# Fitting a minibinder to a DNA methylase

A leucine at the head of a target helix marks this site, flanked by a tyrosine and a tryptophan. The target is a DNA methylase, or possibly one domain of it, and its partner is a 71-residue minibinder.

Target sequence: MSSGKGMGGHQSHASRTTTWLTPPAILRALGDFDLDPCGYPGWPTATRMICLPDDGLAADWAGRVWLNPPYGLAQWAWLAKLAAHGHGTALIFARTETRGFVNEVWGKADALFFLHGRIHFHRPGGERAQANAGAPSVLVAYGPQDVAVLAECSLAGTFIQLNRARRAAA

Starting binder: DDDDDDDEYYEIQFMRALVRFYKNGDDEGFAAQFEAYKRDHPDSYFRYYSAETFKNSPLGKYLISMVLERQ

In silico complex, binder last:
């Protein structure tokens, strides 16, 4: 597999579809979530978890949502629903130039928190991945409560509020 | 270049091909393209769908619309 050559983030010799579980330290810093609609069985992130084969995009969302969506084009459908829901936080890679990021983050989000350093995601079974993600990570807040949480959280990173950009895209 | 983000590149090309069949009302072409992609990328998120369930799903509707976005 990628023998260290052309190391686009996820070629650190894990499968292209390797599951990337939310680091618990991030969740501890952000408080309690009511729903994770894209959860992984046995890795608790919220009071209510929707996991495959149940389709969290088709479900009704309620409360404060935590979202660690599938990598790839599908993630933008998930962020679109989070933005429409208006109360929650997503963890995605900071690929800020892509059409989905422009439409669903720059165009709709209320705040961003760019994490300092690279995150070591966890594998199923709880182990830290041996390599970090290949791209920087960003927390994306929708709704005023989630904005306030990012602005005040203890994580190492840079907080940016997006009020004017969101209005322009609307 | 290898920094072109291989997963998303293949997905974008896949969706462009699907949308072409979609616009032409070519249901057989749409299904054939969808199933060919799943065979070539068995670990992709699209493995959870058939062509018909994808087309009617919230995910499918979003992605088709996103690619069609300016016709």
């Amino acid at each position: 597999m990628s023998s260290g050559k052309g190391m686009g983030g996820h070629q650190s010799h894990a499968s292209r579809t390797t599951t990337w579980l939310t680091p618990p330290a991030i969740l501890r810093a952000l408080g309690d979530f009511d729903l994770d609609p894209c959860g992984y069985p046995g890795w608790p992130t919220a009071t209510r978890m929707i996991c495959l084969p149940d389709d969290g995009l088709a479900a009704d969302w309620a409360g404060r949502v935590w979202l660690n969506p599938p990598y790839g084009l599908a993630q933008w459908a998930w962020l679109a629903k989070l933005a429409a829901h208006g109360h929650g936080t997503a963890l995605i890679f900071a690929r800020t130039e892509t059409r989905g990021f422009v439409n669903e983050v720059w165009g709709k989000a209320d705040a961003l928190f760019f994490l300092h350093g690279r995150i070591h995601f966890h594998r199923p079974g709880g182990e830290r991945a041996q390599a970090n993600a290949g791209a920087p990570s960003v927390l994306v807040a929708y709704g005023p409560q989630d904005v306030a949480v990012l602005a005040e959280c203890s994580l190492a990173g840079t907080f940016i509020q997006l009020n004017r950009a969101r209005r322009a895209a609307a | 270049d290898d920094d072109d983000d291989d997963d998303e590149y293949y997905e974008i090309q896949f969706m462009r091909a699907l949308v072409r069949f979609y616009k032409n009302g070519d249901d057989e072409g749409f299904a054939a393209q969808f199933e060919a992609y799943k065979r070539d990328h068995p670990d992709s998120y699209f493995r959870y769908y058939s062509a018909e369930t994808f087309k009617n799903s919230p995910l499918g509707k979003y992605l088709i619309s996103m690619v069609l976005e300016r016709q």

All structures and binding effects here are calculated, and only experiments could confirm them.

Initially, the binder's helices 1 and 4 surround target Leu73, while its loop residue Tyr45 rests on target Pro70 and Ala74. Every substitution is in the binder, and each trial is compared with the current lead, at first the starting design.

## Helices 1 and 4

What follows from threonine in place of Asp6, glycine in place of Asp7, lysine in place of Ile12 and leucine in place of Ser44? Computed binding goes down. Lys12 still touches target Leu73, but glycine, lacking a side chain, gives up position 7's packing on target Tyr71. The binder shifts, and its Met66 stops packing on target Arg99.

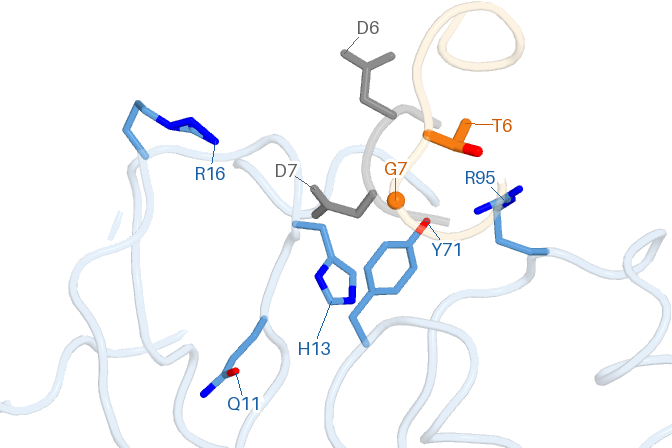
Thr6 and Gly7 with target Arg16, Tyr71 and Arg95 (old side chains gray, new orange, target blue). In every panel, a dashed line is a polar contact in that particular model; the text goes by what most predictions agree on, which may be fewer bonds.

How does the binder fare with glycine in place of Asp3, glutamine in place of His41 and phenylalanine in place of Leu59? It is predicted to bind worse. The pose moves, but Phe59 meets target Ala74 as leucine did and the other two positions remain unengaged, so the contacts leave this unexplained.

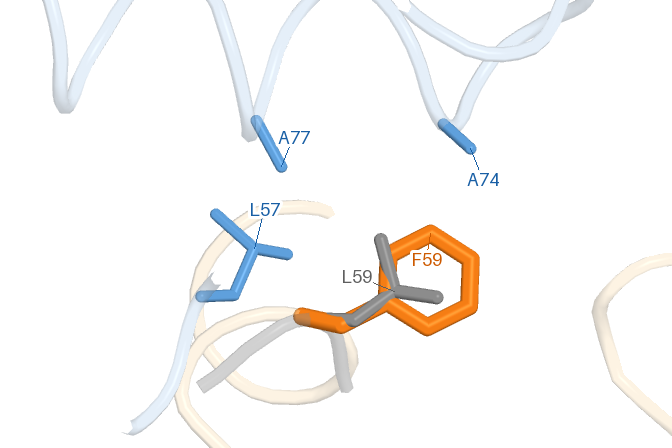
Phenylalanine in place of Leu59, with target Leu57, Ala74 and Ala77.

What about histidine in place of Asp1, phenylalanine in place of Tyr62 and glutamate in place of Arg70? The set is predicted to be beneficial and becomes the current lead. Phe62 forfeits a hydrogen bond to target Glu104 but keeps its ring on target Trp76, Ala77 and Ala80. Although binder Met66 loses its packing on target Arg99, Glu70 forms a salt bridge there, a plausible source of the gain.

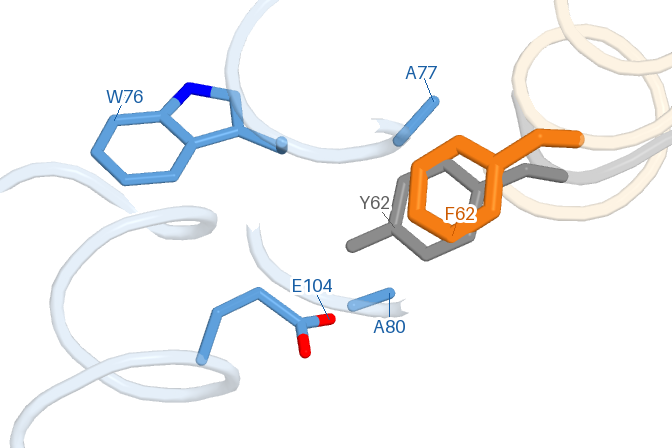
Phenylalanine in place of Tyr62, with target Trp76, Ala77, Ala80 and Glu104.

What happens with glutamate in place of Asp6, arginine in place of Glu11, glutamate in place of Arg47 and histidine in place of Phe62? Computed binding goes down sharply. Arg11 loses glutamate's hydrogen bond to the target Leu73 backbone, and the smaller, more polar His62 no longer covers target Ala80. Binder Glu70's salt bridge also breaks.

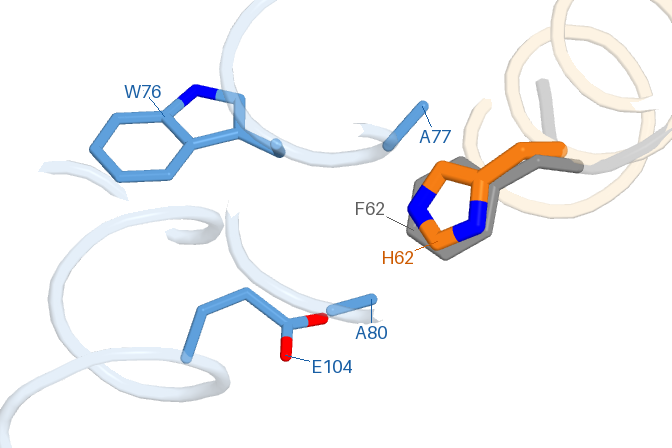
Histidine in place of Phe62, with target Trp76, Ala77 and Ala80.

## The amino-terminal tail and central loop

Where do glutamate in place of Asp2, asparagine in place of Asp7, asparagine in place of Ser44 and phenylalanine in place of Leu59 take the design? It is predicted to bind much worse. In the current lead, Asp7 pairs with target Arg16 and packs on target Tyr71; uncharged asparagine loses that salt bridge and only grazes the ring. Glu2's new hydrogen bonds to target Ser12 and His13 apparently cannot compensate.

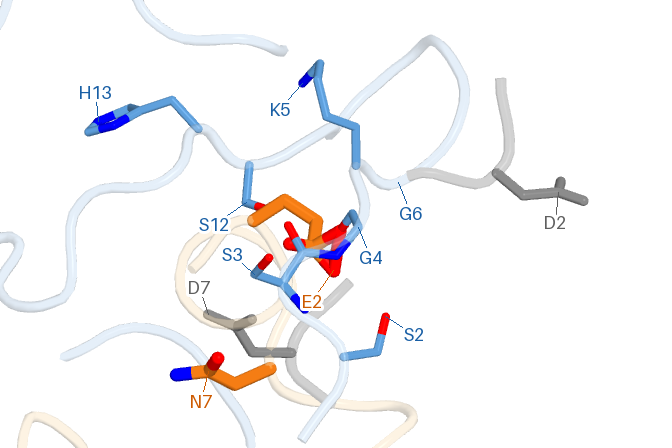
Glu2 and Asn7 with target Ser12 and His13, the old binder overlaid on the new pose.

How does the loop respond to asparagine in place of Asp43, leucine in place of Ser44 and glycine in place of Arg47? The combination is predicted to be deleterious. Asn43 gains packing on target Thr17, while position 47 loses only a faint touch on target Thr18. Glycine may loosen the loop, but the contacts give no clear cause.

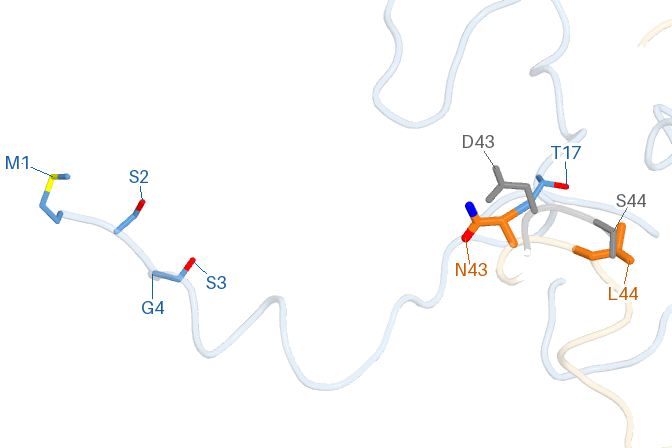
Asn43 and Leu44 with target Ser3, Gly4 and Thr17.

What comes of serine in place of Asp7, phenylalanine in place of Tyr10, arginine in place of Glu11 and glutamine in place of Leu63? Computed binding goes down steeply, and no reliable pose emerges. Glu11 and Leu63 both held target Leu73, so reversing one's charge and making the other polar may undermine that grip.

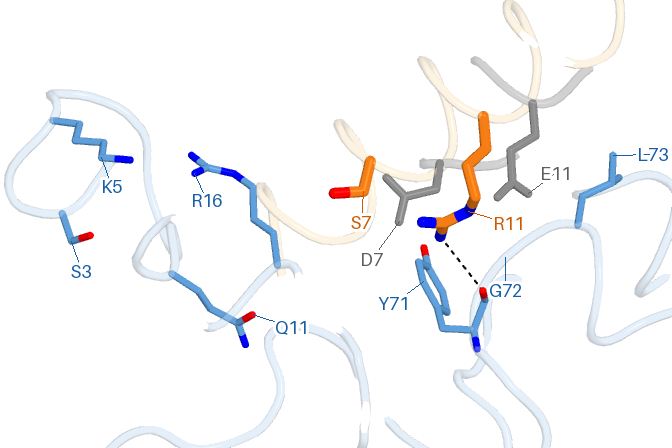
Arg11 and Ser7 with target Arg16, Tyr71 and Leu73.

What is the effect of alanine in place of Glu11, tyrosine in place of His41 and tyrosine in place of Glu69? This variant is predicted to bind worse. Ala11 still packs on target Leu73 but cannot hydrogen-bond to its backbone, the likeliest cost. Neither tyrosine finds a firm contact.

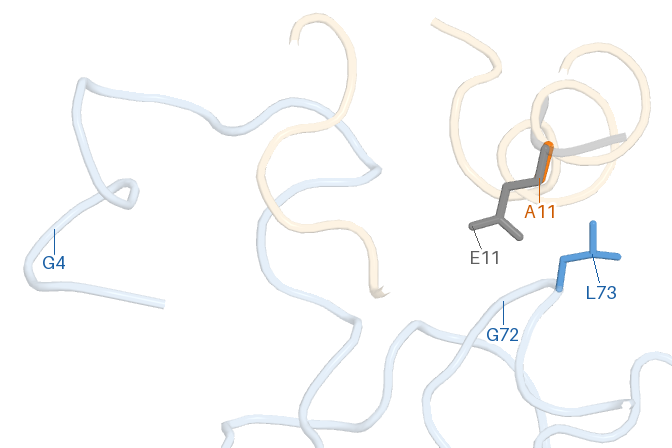
Alanine in place of Glu11, with target Gly72 and Leu73.

Does anything change with phenylalanine in place of Asp4, glutamate in place of Asp6 and asparagine in place of Asp43? The trial is predicted to be neutral, so the current lead stays. Position 4, previously free, now packs on target Tyr71, Phe93 and Ala135. Ordering a flexible tail may cost what those contacts earn.

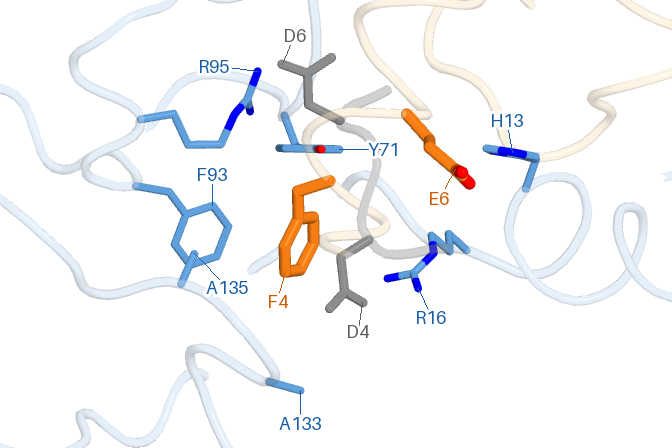
Phe4 and Glu6 with target Tyr71, Phe93 and Ala135, the old binder overlaid on the new pose.

And with glutamine in place of Asp2, glutamine in place of Asp3, asparagine in place of Tyr10 and aspartate in place of Arg47? Computed binding stays about level, and nothing is carried forward. None of these positions grips the target before or after. Binder Asp7 trades its salt bridge for a hydrogen bond to the target His13 backbone.

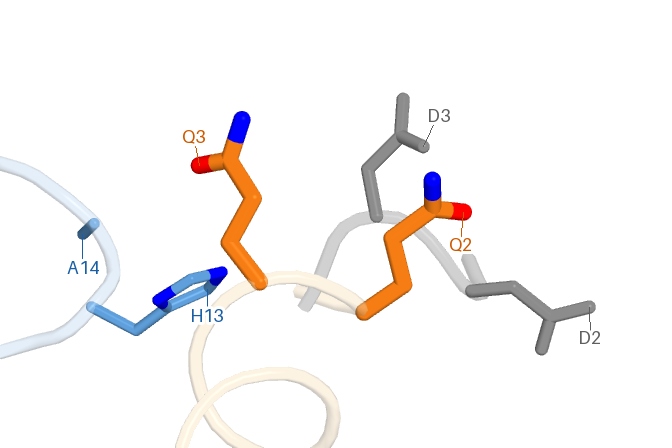
Gln3 and Gln2 with target His13 and Ala14, the old binder overlaid on the new pose.

## Around target Tyr71 and Leu73

What results from asparagine in place of Asp7, tyrosine in place of Ile12 and alanine in place of Phe62? The binder is predicted to bind far worse. Asn7 loses its target contacts, and Tyr12 only brushes target Leu73. Alanine is probably too small to replace the ring that covered target Trp76, Ala77 and Ala80.

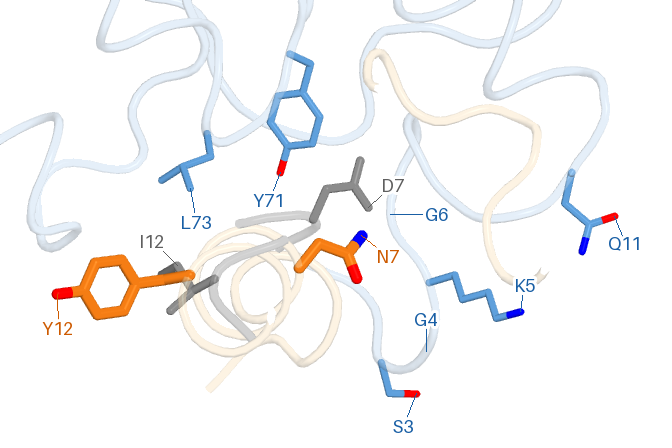
Asn7 and Tyr12 with target Tyr71 and Leu73.

How do serine in place of Asp3, tyrosine in place of Asp7, phenylalanine in place of Leu63 and phenylalanine in place of Glu70 perform? They are predicted to be strongly deleterious. Both salt bridges, to target Arg16 and Arg99, disappear. Phe63 packs on target Leu73 and Ala74, but binder Glu8 and Met66 lose their packing on that leucine, suggesting crowding.

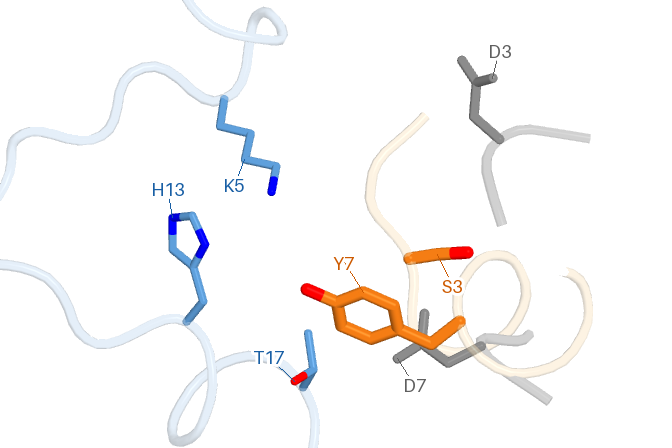
Tyr7 and Ser3 with target His13 and Thr17, the old binder overlaid on the new pose.

What do threonine in place of Asp3, leucine in place of Asp7, valine in place of Arg47 and asparagine in place of Tyr48 bring? Computed binding goes up, making this the current lead. Leu7 gives up the salt bridge but packs across target Tyr71 and Gly72, where a nonpolar chain plausibly fits well. The other substitutions weaken contacts, including position 48's with target Leu52, though none is tested alone.

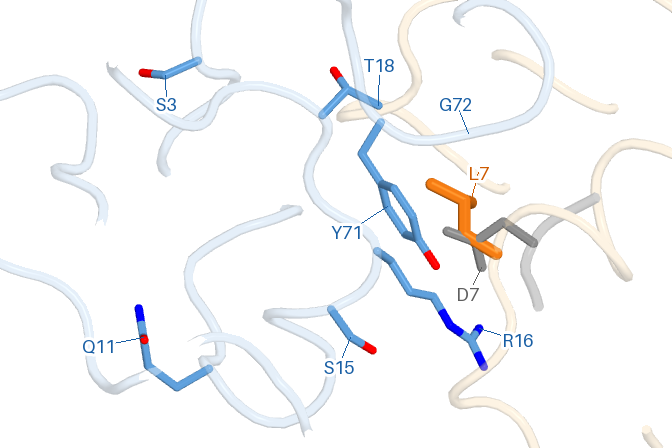
Leucine in place of Asp7, with target Arg16, Tyr71 and Gly72.

What of serine in place of Asp4, methionine in place of Leu7, asparagine in place of Tyr10 and aspartate in place of Glu11? These are predicted to be neutral and are not kept. Met7 preserves leucine's packing and adds target Thr18, while Asp11 retains the hydrogen bond to target Leu73. Similar chemistry seems to do similar work.

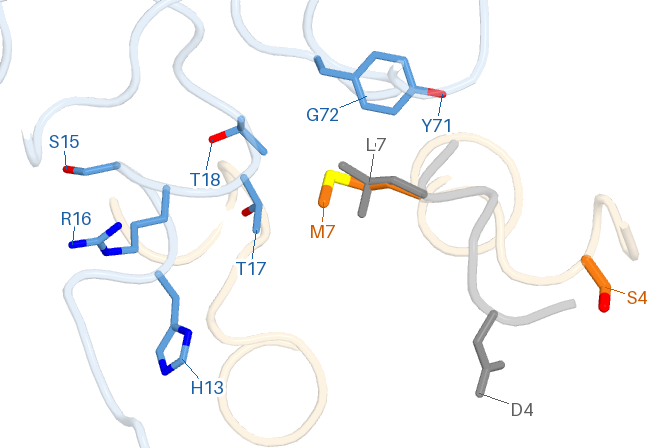
Met7 and Ser4 with target Thr18, Tyr71 and Gly72.

## Around target Leu73 and Ala74

What follows from phenylalanine in place of Ile12, asparagine in place of Pro42, phenylalanine in place of Tyr45 and arginine in place of Leu59? Computed binding goes down heavily, leaving no trustworthy pose. Leu59 sat against target Ala74, so burying a charge there is one possible cause.

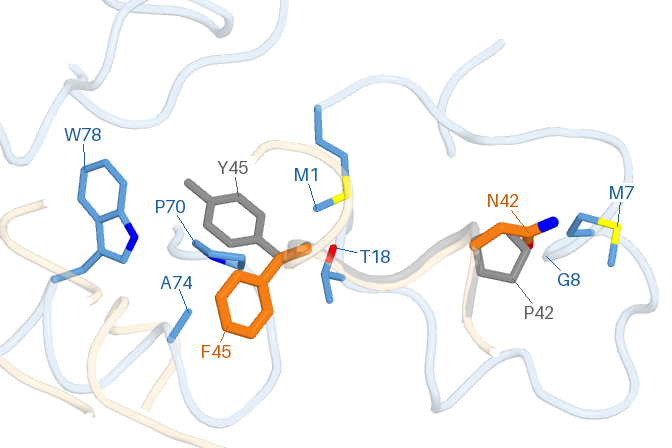
Phe45 and Asn42 with target Pro70, Ala74 and Trp78, the variant overlaid on the earlier pose.

How about leucine in place of Asp2, alanine in place of Asp5, arginine in place of Ile12 and lysine in place of Arg16? Computed binding is essentially unchanged, and the current lead stands. Arg12 maintains packing on target Leu73, presumably through its hydrocarbon stem, despite the like charge of target Arg99 nearby. The other positions hardly engage.

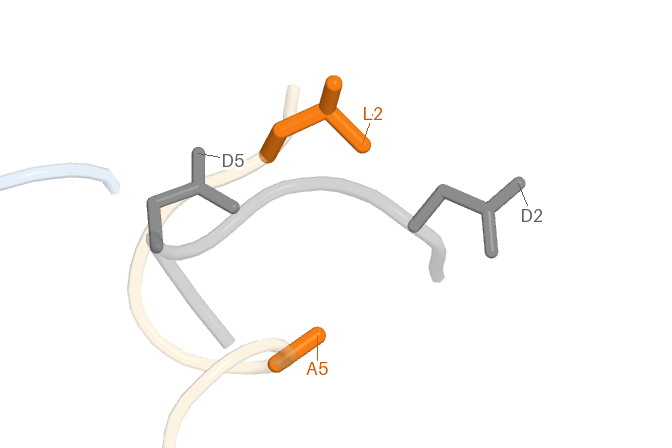
Ala5 and Leu2, the old binder overlaid on the new pose, with no target residue close enough to draw.

What happens with glutamate in place of Pro42, leucine in place of Tyr45, isoleucine in place of Phe62 and histidine in place of Leu63? The design is predicted to bind far worse, with no dependable placement. Removing the rings that covered target Pro70 and Trp76 while putting a polar group beside target Leu73 may be too much at once.

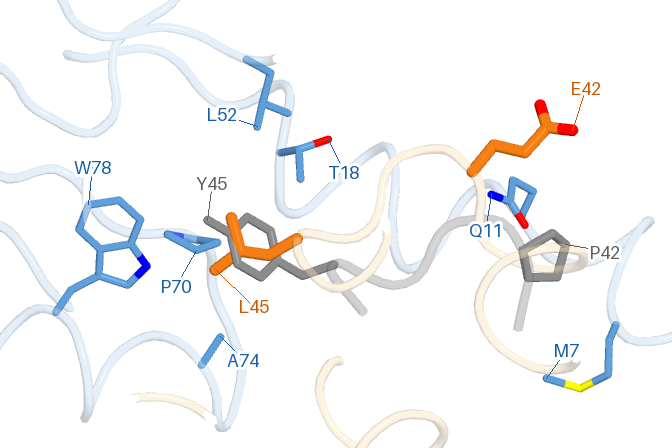
Leu45 and Glu42 with target Pro70, Ala74 and Trp78.

## The whole interface

The best design overall is predicted to bind better than the start, with a confidently modelled interface. It carries His1, Thr3, Leu7, Val47, Asn48, Phe62 and Glu70.

Final binder: HDTDDDLEYYEIQFMRALVRFYKNGDDEGFAAQFEAYKRDHPDSYFVNYSAETFKNSPLGKFLISMVLEEQ

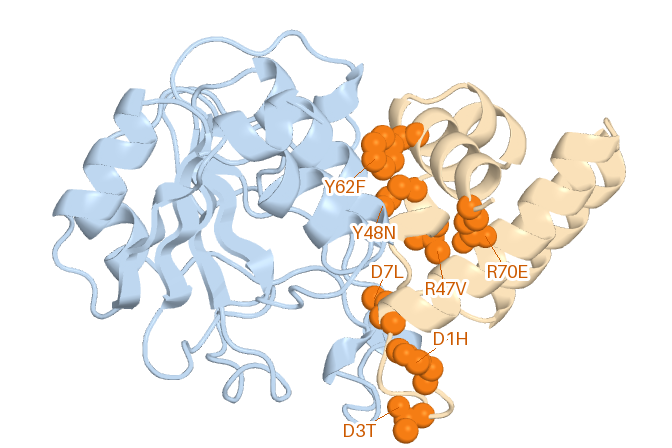
The final complex, with the target pale blue, the binder pale orange and side chains that differ from the start as orange spheres.

Because the substitutions come in groups, each position's preference is an inference. The predictions favor enclosing target Leu73 with binder Ile12, Met15, Leu63 and Met66, with glutamate or aspartate at position 11 hydrogen-bonding to that leucine's backbone. They favor leucine or methionine at position 7 over target Tyr71, binder Tyr45 and Leu59 against target Ala74, binder Phe62 on target Trp76, Ala77 and Ala80, and binder Glu70 opposite target Arg99.

The tail appears tolerant, but its extra contacts bring no computed gain. The predictions argue against arginine or alanine at binder position 11, aromatic rings at 7, 12, 59 or 63, polar residues at 59 or 63, and anything smaller than phenylalanine at 62.